The target was a bAvd-like domain-containing protein.

Target sequence: MEGKQDELFTGPTLQKIEDMMEYAYPVLQQFPKSEKFAMAADIKLVMDVMLEKAVEAQKKYFKKTTLQELDIANTKLQHYLRVAFRLRFVSMHKYEVWSKQLVEIGKLLGSWLNTVKANSKT

Starting nanobody, numbered sequentially along the chain: EVQLLESGGGEVQPGGSLRLSCAASGFTFSKYHMGWYRQAPGKQREWVSVIISDGSTIYAESVKGRFTISRDNAKNTLYLQMSSLRAEDTAVYYCAKGRSPGEGIPGYWGQGTLVTVKP

In silico complex, binder last:
């Protein structure tokens, strides 16, 4: 029997991104119809980048640039969400829940990046 | 050698509480993110919670508000306080250490401790 194939084990970063996306998609469906192919689509693309970069970071040996790109995408999404809230596309409650998830993802990324930098010095 | 020894599992009624412990050795405990995962029968192992080396805690949405992760770096021990337990929390719970200090992806697992929430 071959050894166990790695199941899709997700670390906390990838899992929080998946959880965030599960929350986000119903919220995006409530954006104005005029935004379905504008801001809502742009937000989906940023989330896709976040998912892509999180998967890459788990697979790649050298992952500093990948994690930096993921961190930038996470920050960009936070700004999109603030604009969406100010434009009243997202309720205060949904803004607060979604924003907290992005902040948690940011904490994980910051810690991961610090460790990648520290390991390269030694 | 890395060793992770979970304890504290058992049977409990819905709404009950349990505290899991994980004794760790063989590495610099304080440098690593430490986490809990769980695996229900016939399901994939899923992430429950992580505590970052700076003390920050992050939870899966399914347990947020009910579970509390903590660590004691002086005792090299990880804890999971579970409250308001539900039938869906029934699983083997695993203590996990990342592959590298800042990485939350598990590289090492304990043997697991069974938590059973009986209806």

All structures and outcomes described here were computed rather than measured, and real binding may differ.

Trial 1 changed V to F at position 50, in the binder's CDR2, and computed binding went down sharply. V50 had rested against P12 in a target helix, whereas the phenylalanine variant could not be placed on the target with confidence. The aromatic ring was probably too large for a space that suited valine, and V50 was kept.

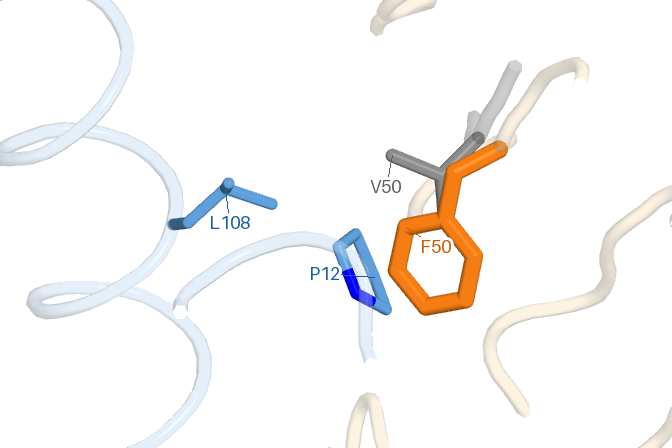
V to F at binder position 50, with the old side chain in gray, the new one in orange and target residues P12 and L108 in blue. In every panel, a dashed line is a polar contact in that particular model; the discussion ignores those that don't recur across predictions.

Trial 2, S to P at position 53 in CDR2, came out ahead in the prediction. The serine had made no stable contact, and the proline only grazed target S111. Elsewhere, binder I105 traded target W112 for target F9, while binder R45 left F9. These contacts did not clearly explain the gain, though proline restricts the backbone and may have steadied the loop. This variant became the parent sequence for the next trial.

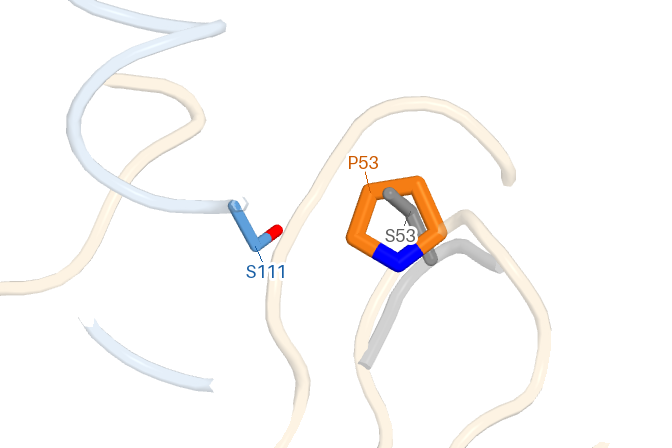
S to P at binder position 53, shown with target S111.

In trial 3, G to Y at position 104 in CDR3 decreased predicted affinity. The glycine had only brushed target F9 and W112. The tyrosine lay against target P12, L108 and W112 and hydrogen-bonded to the L108 backbone, but the binder shifted. Although binder E103 gained a salt bridge to target K63, binder I58, E61 and E103 lost their packing against target K16, D19 and W112, respectively. Making room for the ring seemed to cost more than it returned, and the substitution was dropped.

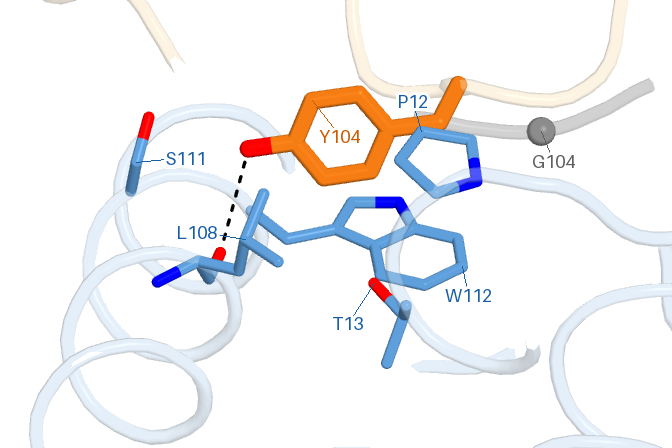
G to Y at binder position 104, among target residues P12, T13, L108, S111 and W112.

Trial 4, E to D at position 103 in CDR3, was predicted to be harmless. The glutamate had touched target P12, T13 and W112, with hydrogen bonds to T13 and W112, while the shorter aspartate scarcely reached W112. That so much contact could be lost without penalty suggested that the shared negative charge mattered more than reach. With no gain, the parent sequence kept E103.

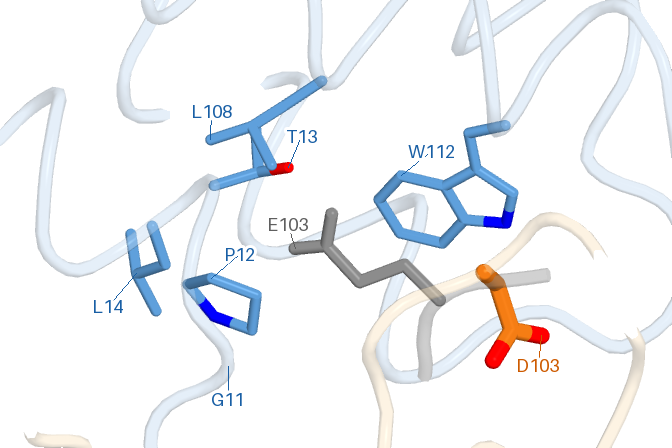
E to D at binder position 103, with target residues including P12, T13 and W112.

With G to N at position 102 in CDR3, trial 5 underperformed in silico. The glycine had made only glancing contact with target W112 and T115, and the asparagine packed against target S111 and T115. The added contact did not account for the decline, but the loop may have needed a backbone shape that glycine adopts more easily. G102 stayed.

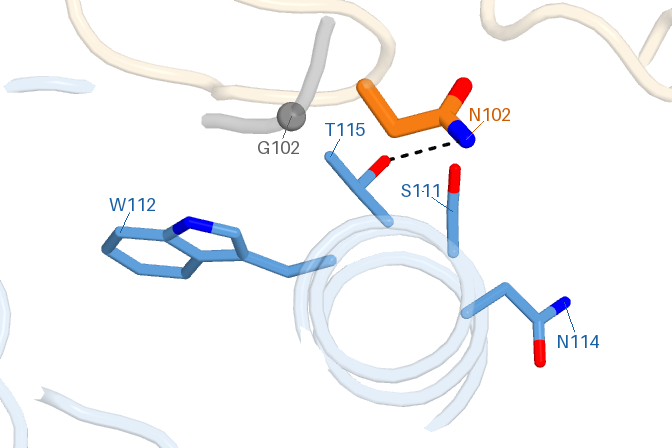
G to N at binder position 102, beside target S111, W112, N114 and T115.

Trial 6 changed E to V at position 103, and computed binding went down. Valine still leaned on target W112 but lost the glutamate's hydrogen bonds and its contact with target P12 and T13. Since aspartate had given these up harmlessly, the likelier cause was the missing charge or valine's branching close to the backbone. The substitution was not kept.

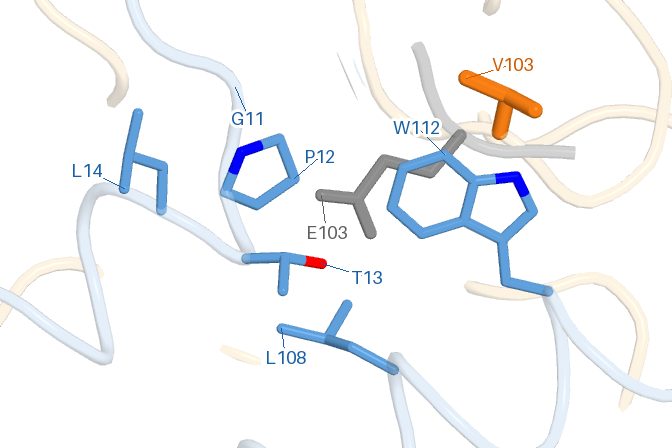
E to V at binder position 103, with target residues including P12, T13 and W112.

Trial 7 combined V to I at position 50 with I to L at position 58, both in CDR2, and came out behind in the prediction. I50 met target P12 as valine had. L58 kept the isoleucine's contacts with target E104 and L108 but lost target K16. Either crowding at position 50 or looser packing at position 58 could have been responsible, and neither substitution was carried forward.

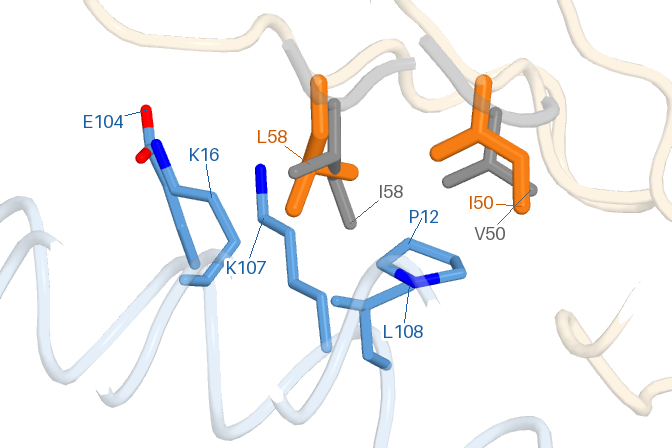
V to I at binder position 50 and I to L at position 58, with target P12, K16, E104, K107 and L108.

In trial 8, Y to E at position 59 in CDR2 left predicted affinity about the same. Both residues hydrogen-bonded to target K16 through their backbone, which probably explained why the side chain mattered little. The new negative charge lay near target E104 without an evident net penalty. The parent sequence retained Y59.

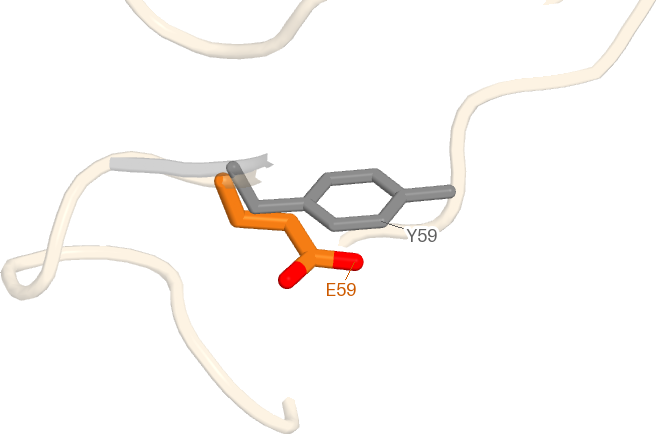
Y to E at binder position 59, with no target residue near enough to be drawn.

Trial 9 changed I to E at position 105 in CDR3, and computed binding held roughly level. The isoleucine had packed against F9 in a target loop. The glutamate instead lay against target Q58 and W112 and hydrogen-bonded to Q58, apparently an even exchange for the lost hydrophobic contact. It was not adopted.

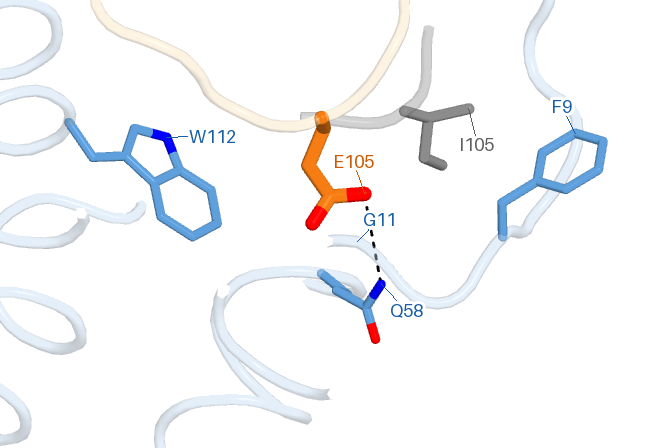
I to E at binder position 105, with the old binder overlaid on the new pose near target F9, G11, Q58 and W112.

Trial 10 paired I to Q at position 52 with I to D at position 58 and was predicted to be very harmful. In the parent sequence, I52 had sat against target S111, and I58 against target K16, E104 and L108. The variant yielded no reliable pose. Polar side chains probably spoiled this packing, and the aspartate may also have been repelled by target E104, but the two effects could not be separated. Both isoleucines stayed.

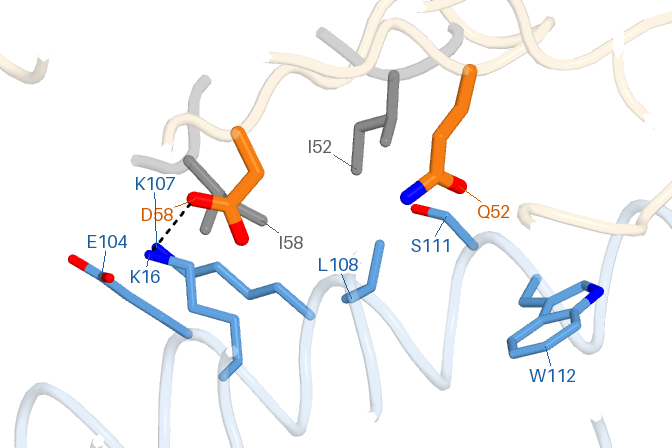
I to Q at binder position 52 and I to D at position 58, with target K16, E104, K107, L108, S111 and W112.

In trial 11, G to D at position 104 increased predicted affinity. Where glycine had hardly met the target, aspartate packed against target P12 and W112 and hydrogen-bonded to both the backbone and the side chain of target T13. A short carboxylate is well suited to accepting bonds from a backbone amide and a threonine hydroxyl, and unlike tyrosine it fitted without shifting the pose. D104 appeared to take over the site from binder E103, and it joined P53 in the parent sequence.

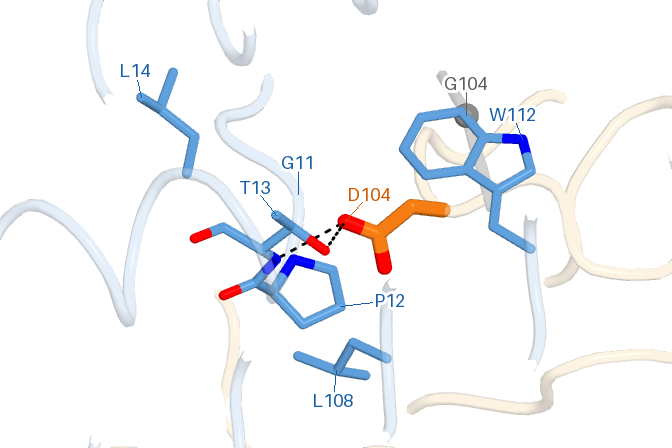
G to D at binder position 104, among target G11, P12, T13, L14, L108 and W112.

Trial 12, G to V at position 102, underperformed the new parent sequence in silico. In place of glycine's faint contacts, valine packed against target T115, V116 and N119, and its backbone hydrogen-bonded to target W112. However, binder P101 lost its backbone hydrogen bond to target T115, and binder I52 and E61 no longer packed against target K107 and D19. As with asparagine, a side chain here seemed to suit the loop poorly, so glycine remained.

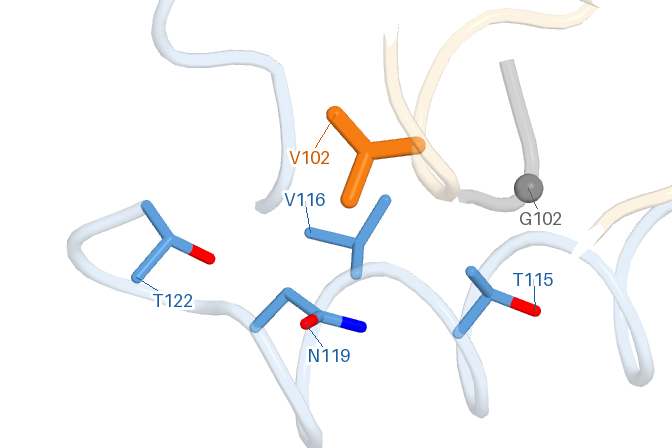
G to V at binder position 102, with the old binder overlaid on the new pose near target T115, V116, N119 and T122.

Trial 13 changed E to F at position 103 and came out far behind in the prediction. By then the glutamate only skimmed target W112, and the phenylalanine found no lasting contact at all. The binder shifted, giving up packing against target K107 and D19 and the bond from its P101 to target T115. Together with the aspartate and valine results, this pointed to a preference for an acidic residue over a hydrophobic one. E103 was kept.

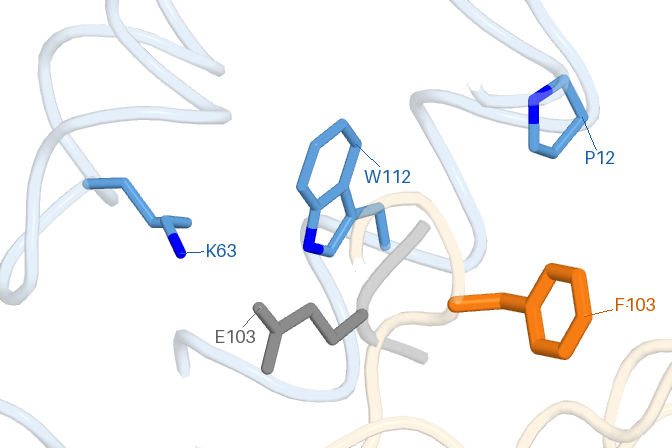
E to F at binder position 103, shown with target P12, K63 and W112.

Trial 14 made the substitution I to L at position 58 alone, which was predicted to be harmless. Leucine, similar in size and hydrophobicity, preserved the contacts with target K16, E104 and L108. This made position 50 the likelier source of the loss in trial 7, although the parent sequence had changed in between. I58 was retained.

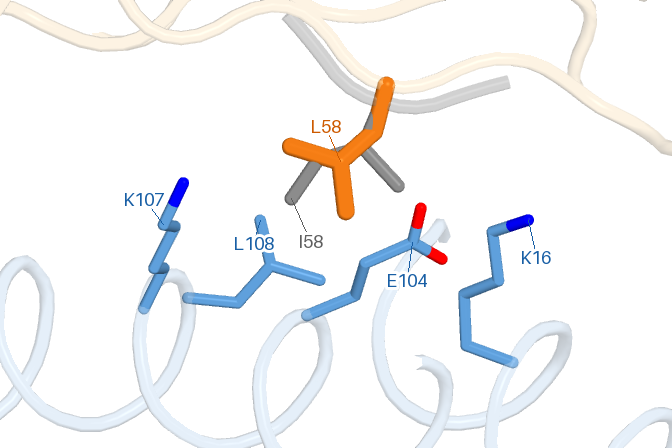
I to L at binder position 58, beside target K16, E104, K107 and L108.

Trial 15 combined S to D at position 100 with I to V at position 105, both in CDR3, and computed binding went up. Neither residue at position 100 made steady contact with the target. I105 had touched target Q58 in this parent sequence, while V105 reached both Q58 and target F9. The pose shifted, so that binder P106 also met F9 and binder E103 formed a salt bridge with target K63, while binder P101 lost its bond to target T115. The smaller valine may have let the loop settle differently, but neither substitution was tested alone. Both were carried forward.

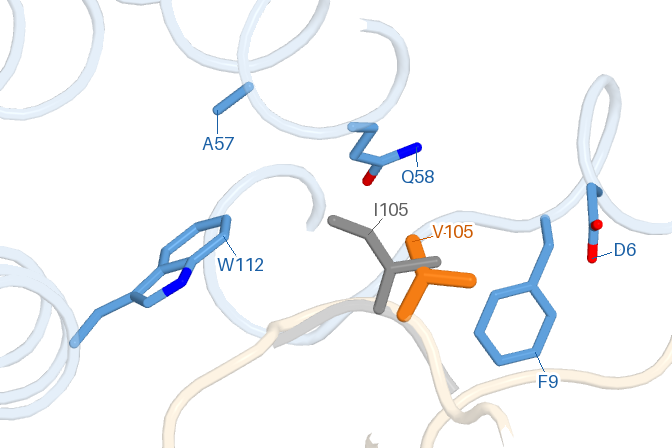
I to V at binder position 105, with target D6, F9, A57, Q58 and W112.

The best design came from trial 15 and far outperformed the starting nanobody in silico, with a confidently predicted interface. It carried S to P at position 53, S to D at position 100, G to D at position 104 and I to V at position 105.

Final sequence: EVQLLESGGGEVQPGGSLRLSCAASGFTFSKYHMGWYRQAPGKQREWVSVIIPDGSTIYAESVKGRFTISRDNAKNTLYLQMSSLRAEDTAVYYCAKGRDPGEDVPGYWGQGTLVTVKP

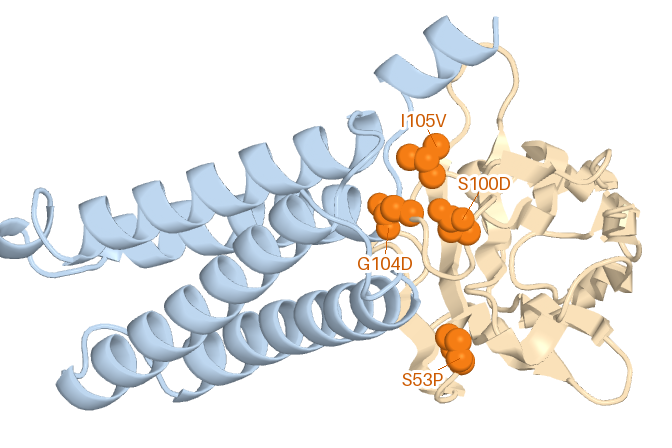
The whole final complex, with the target in pale blue, the binder in pale orange and the side chains that differ from the start as orange spheres.

Overall, the predictions favored a binder that met the target's helices with aliphatic CDR2 side chains: V50 on target P12, I52 on target K107 and S111, and isoleucine or leucine at position 58 on target K16, E104 and L108. Proline was preferred to serine at position 53. Around these, binder W47 covered target P12, Q15 and K16, binder H33 hydrogen-bonded to target S111, and binder E61 and K64 formed salt bridges with target K16 and E104, though none of those binder residues was varied.

In CDR3, the predictions favored glycine at position 102, an acidic residue at 103 and aspartate at 104 to hydrogen-bond with target T13. They also favored D100 together with V105, which joined binder Y37, P106 and W109 around target F9. They disfavored extra bulk at position 50, polar residues at 52 and 58 together, asparagine or valine at 102, hydrophobic residues at 103 and tyrosine at 104, even where the new side chain touched more of the target.